Scientist: The target is an XRE family transcriptional regulator from Bifidobacterium pseudolongum.

Target sequence: MSKPTQLSETEKGVRDFIRAQMGLHGENGFSLSKKTGRSYTYTRERVEGLRAWTIADVDTLSALWGIPVLEFFSQAVKLR

Starting minibinder: GPKVTLQPEKGDTDRFEGEGFTAIMDLFEENGKVKAKLTLKKGKKPSKEDIEEIRKLMKKHMPDISDEVFEEAIEELLNQ

Every structure and outcome here is predicted, and none is measured.

The binder's strand residue Glu9 forms a salt bridge with target Arg46 but lies near the like-charged Glu45. Along the next strand, binder Asp14 hydrogen-bonds to target Ser39, Thr41 and the backbone of Tyr40 and Thr41. With Asp14→Trp, does the binder become less sticky?

Colleague: No, it is predicted to be about equally sticky, and the parent stays. The tryptophan rests against target Tyr40 and the binder shifts, its Asp12 reaching the Tyr40 backbone and its Asp64 reaching target Asn28 and Gly29. These contacts may offset the lost hydrogen bonds.

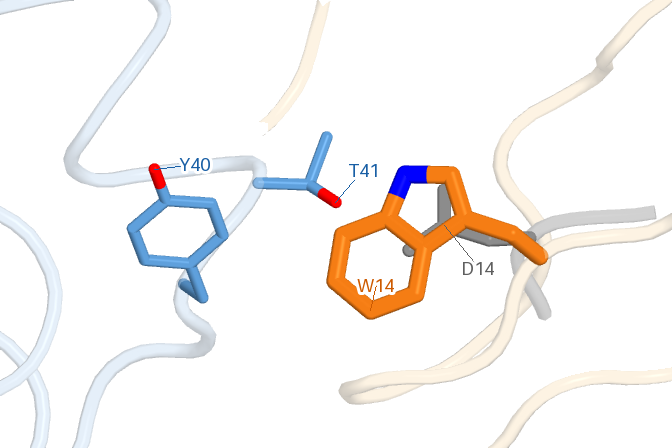
Asp14→Trp near target Tyr40 and Thr41, with the old side chain gray, the new one orange and target residues blue. Throughout, dashed lines are the polar contacts of just the one model drawn; a bond that most other predictions lack is treated as absent in the text.

Scientist: Does Glu9→Phe, replacing that glutamate beside target Arg46 and Glu45, give the target a stronger partner?

Colleague: No, a weaker one is predicted, with no reliable placement. Losing the salt bridge may cost more than relieving the repulsion saves.

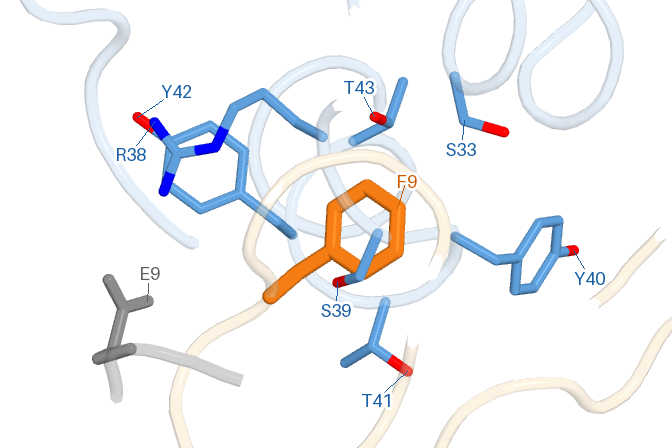
Glu9→Phe overlaid on the parent's pose, with target Ser33 and Arg38 through Thr43.

Scientist: Binder Asp12, in a loop, only grazes target Gly37, Arg38 and Ser39. Is Asp12→Gln bad news for binding?

Colleague: No, good news: predicted binding rises, and this becomes the parent. Gln12 settles against target Gly37, while binder His61 gains contact with target Thr41. The longer, neutral side chain probably reaches the target loop more easily.

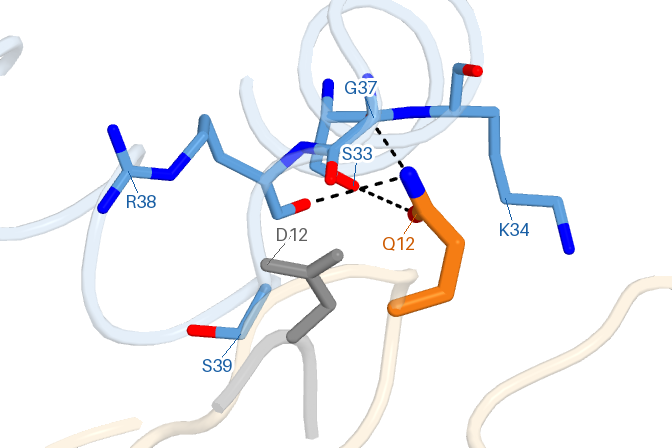
Asp12→Gln beside target Ser33, Lys34, Gly37, Arg38 and Ser39.

Scientist: His61, on the binder's helix, now leans on target Thr41. Does His61→Ser make the binder less sticky?

Colleague: No, it is modelled as stickier, so Ser61 is carried forward. The serine only skims target Tyr40 and Arg44, but binder Gln12 gains target Arg38, and binder Asp64 gains target Asn28 and a hydrogen bond to the Gly29 backbone. A smaller residue may let its neighbours approach more closely.

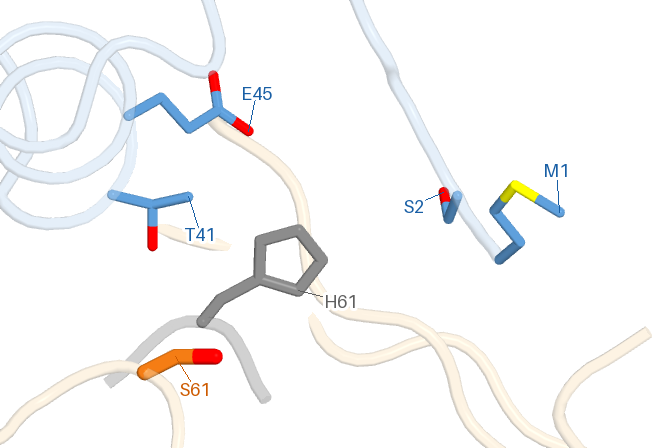
His61→Ser with target Met1, Ser2, Thr41 and Glu45.

Scientist: Given that light contact with target Tyr40 and Arg44, does Ser61→Trp make a stronger partner?

Colleague: No, a far weaker one is expected. Its position on the target is uncertain, but the result fits a site with little room for a large ring.

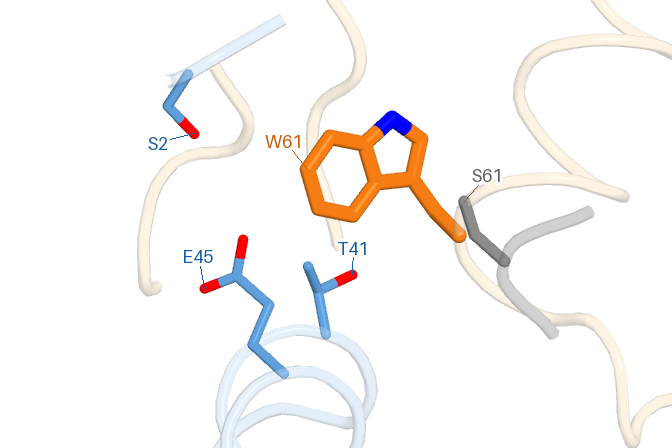
Ser61→Trp with target Ser2, Thr41 and Glu45.

Scientist: Binder Gln12 lies against target Gly37 and Arg38 and hydrogen-bonds to the backbone of Ser33 and Lys34. In another binder loop, Met62 rests on target Tyr40. Is Gln12→Asp/Met62→Phe bad news?

Colleague: Yes, predicted binding suffers badly, and no dependable arrangement emerges. Undoing the helpful glutamine plausibly contributes, though this pair cannot apportion the blame.

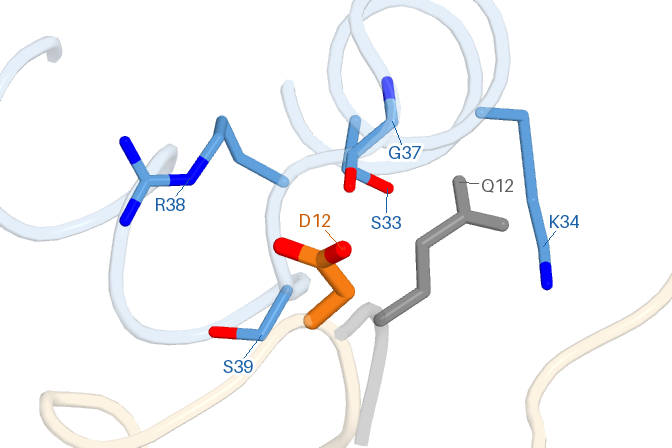
Gln12→Asp near target Ser33, Lys34, Gly37, Arg38 and Ser39.

Scientist: Pro8, in the binder's first strand, nestles against target Thr41 and Tyr42. Is the Pro8→Gln design less sticky?

Colleague: Yes, far less in the prediction, with no clear way of docking. A flexible, polar side chain may be a poor replacement for the compact ring against this target helix.

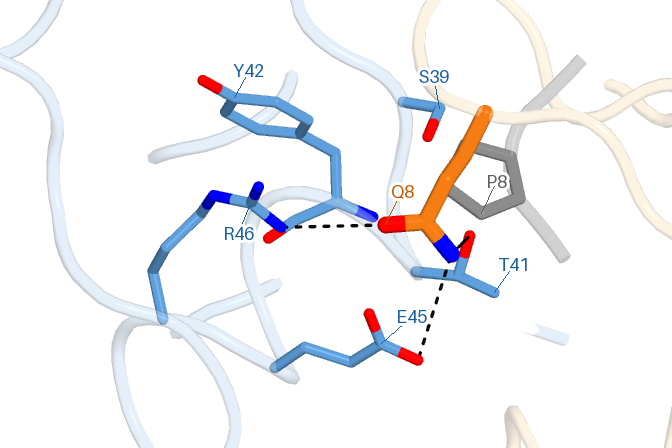
Pro8→Gln with target Ser39, Thr41, Tyr42, Glu45 and Arg46.

Scientist: Does Met62→Phe alone, at the contact with target Tyr40, give a stronger partner?

Colleague: No, a much weaker one is computed. Phenylalanine still meets Tyr40, but binder Asp64 loses its salt bridge to target Arg44 and the hydrogen bond from its own backbone to Tyr40. The rigid ring probably disturbs a loop that flexible methionine accommodates.

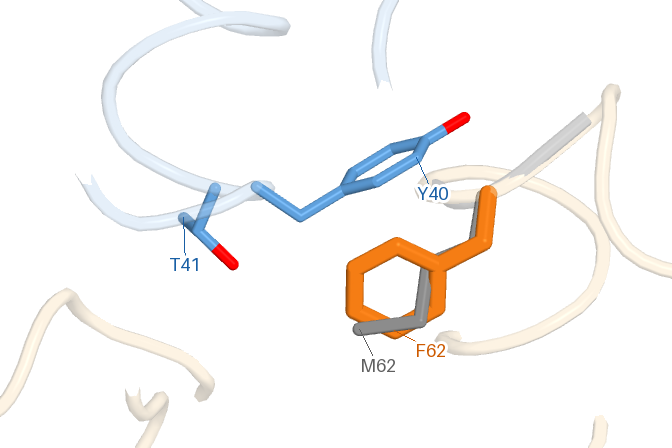
Met62→Phe beside target Tyr40 and Thr41.

Scientist: Binder Asp14 hydrogen-bonds along target Ser39 to Thr41, while binder Leu40, in the fourth strand, has no lasting target contact. Is Asp14→Trp/Leu40→Pro bad news?

Colleague: Yes, modelled binding falls sharply. Trp14 touches target Tyr40 and hydrogen-bonds to Thr41, binder Gln12 rearranges its contacts, and binder Pro8 loses target Tyr42. Pro40 stays off the interface. Since the tryptophan was roughly neutral in the starting design, I suspect proline disrupts the strand, though it is never tried alone.

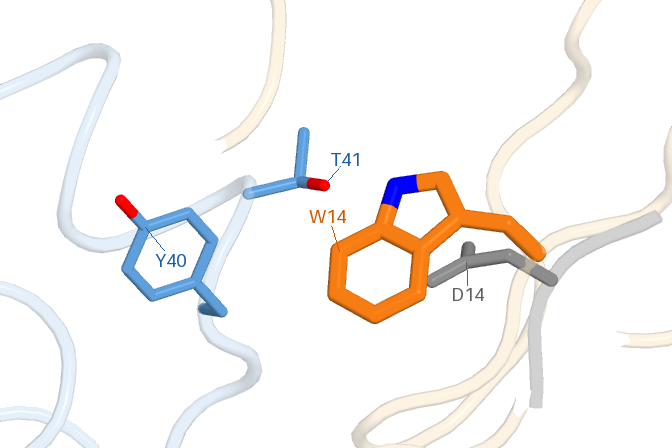
Asp14→Trp near target Tyr40 and Thr41, with the parent overlaid on the new pose.

Scientist: Back at the proline against target Thr41 and Tyr42, does Pro8→Thr reduce stickiness?

Colleague: Yes, a large drop is predicted. Thr8 keeps Thr41 but loses Tyr42, and the contacts that arrived with Ser61 disappear. New ones elsewhere, including a backbone hydrogen bond between binder Gly11 and target Ser39, apparently cannot compensate. Proline may help set how the whole binder sits.

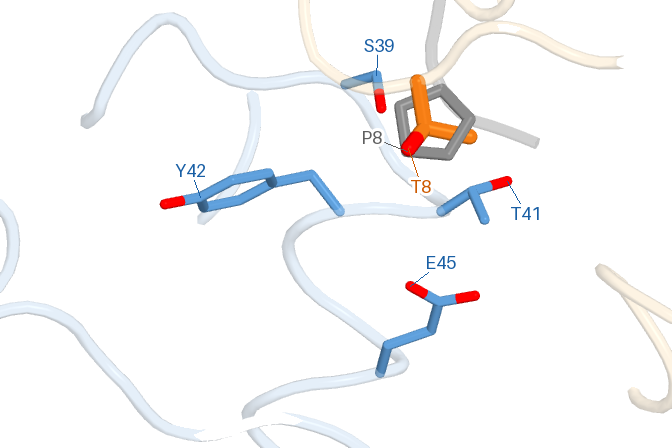
Pro8→Thr with target Ser39, Thr41, Tyr42 and Glu45.

Scientist: In the binder's third strand, Phe28 brushes target Phe30 and Lys34, and its neighbour Glu29 just reaches Phe30. Does Phe28→Ala/Glu29→Phe make a stronger partner?

Colleague: No, it is predicted to be far weaker, without a trustworthy placement. Those faint contacts don't explain it. Removing a bulky residue might destabilize the binder's fold, but either substitution could be responsible.

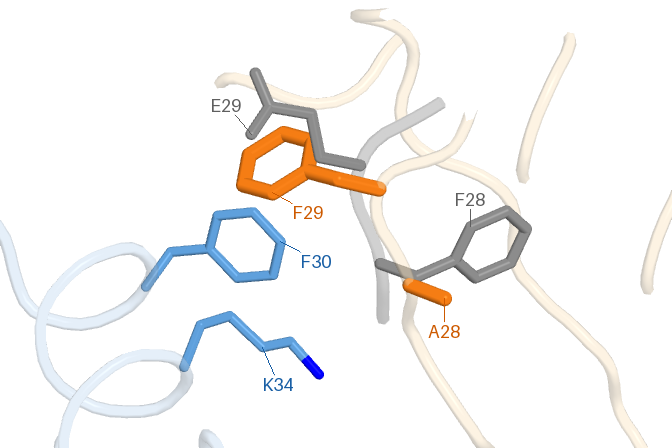
Phe28→Ala/Glu29→Phe near target Phe30 and Lys34.

Scientist: Is Glu29→Asn, changing only that marginal contact with target Phe30, bad news?

Colleague: Yes, expected binding suffers greatly, and the complex is poorly defined. The contacts offer little explanation, although glutamate's length or charge may matter.

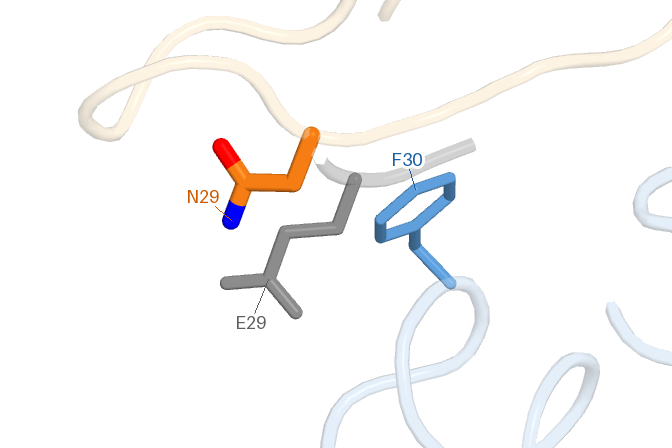
Glu29→Asn beside target Phe30.

Scientist: Binder Phe28 skirts target Phe30 and Lys34, and the binder's loop residue Pro63 lies against target Arg44. Is Phe28→Tyr/Pro63→Asp less sticky?

Colleague: No, it is predicted to be stickier, and both substitutions join the parent. Tyr28 remains peripheral, whereas Asp63 forms a salt bridge with Arg44. That pairing may outweigh the nearby negative charge of target Glu48 and a lost hydrogen bond from the binder's Asp64 backbone to target Tyr40. Still, neither substitution is isolated, so neither can take the credit.

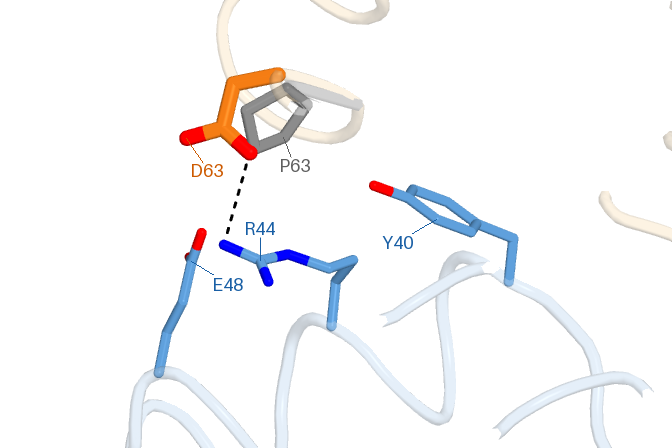
Pro63→Asp with target Tyr40, Arg44 and Glu48.

Scientist: Binder Pro8 contacts target Thr41 and Tyr42, and binder Met62 contacts target Tyr40. Does Pro8→Lys/Met62→Leu give a stronger partner?

Colleague: No, a far weaker one is modelled, with no settled docking. Other replacements for Pro8 also fare badly, so losing it may be enough, although branched leucine could also fit poorly.

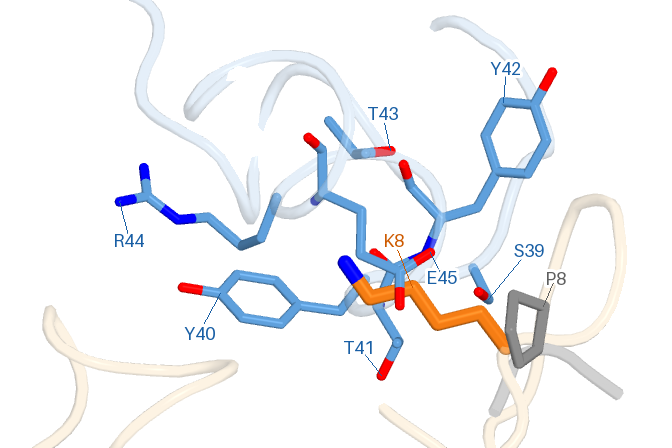
Pro8→Lys overlaid on the parent's pose, with target Ser39 through Glu45.

Scientist: Phe16, in the binder's second strand, makes no consistent contact with the target. Is Phe16→Leu bad news?

Colleague: No, good news: predicted binding rises, and this becomes the parent. Leucine makes no consistent contact either, so the interface doesn't explain the gain. Packing within the binder might.

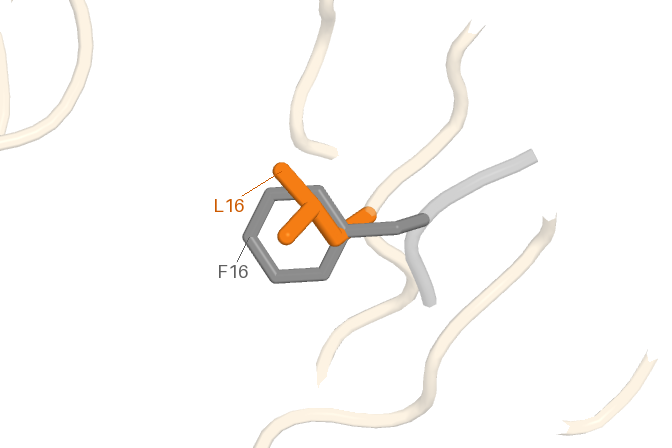
Phe16→Leu, with no target residue close enough to show.

Scientist: Binder Glu29 now rests on target Phe30, as does Val34 in the binder's fourth strand. Does Glu29→Leu/Val34→Ala make it less sticky?

Colleague: Yes, much less by prediction, and its placement is unresolved. Alanine may cover too little of the aromatic ring, and every design replacing Glu29 fares badly, but the two effects cannot be separated.

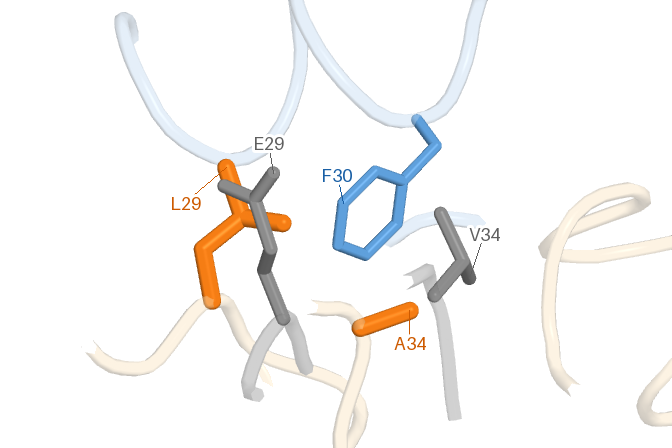
Glu29→Leu/Val34→Ala beside target Phe30.

Scientist: Which design comes out best overall?

Colleague: The one carrying Asp12→Gln/Phe16→Leu/Phe28→Tyr/His61→Ser/Pro63→Asp, which is predicted to bind far better than the start.

Its sequence: GPKVTLQPEKGQTDRLEGEGFTAIMDLYEENGKVKAKLTLKKGKKPSKEDIEEIRKLMKKSMDDISDEVFEEAIEELLNQ

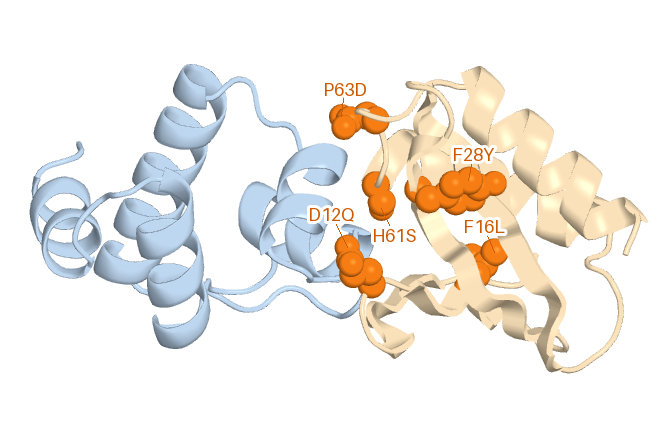
The whole final complex, with the target pale blue, the binder pale orange and side chains that differ from the start as orange spheres.

Scientist: So what does this target want from a binder?

Colleague: The predictions favor nonpolar cover for its aromatic residues. Binder Leu27 and Ile65 each touch target Phe30 and Tyr40, binder Val34 and Glu29 add to the Phe30 contact, and flexible Met62 lies on Tyr40. The binder's compact Pro8 fits against target Thr41 and Tyr42.

Around that, they favor polar side chains. Binder Gln12 reaches the target loop at Gly37 and Arg38, and acidic Asp63 and Asp64 pair with target Arg44. Binder Asp14 hydrogen-bonds along target Ser39 to Thr41, although tryptophan there does about as well in the starting design. They also prefer a small residue at binder position 61 and leucine over phenylalanine at 16.

They argue against replacing the binder's Pro8 or Glu29, against aromatic rings at its positions 9, 61 and 62, and, less certainly, against proline in its fourth strand.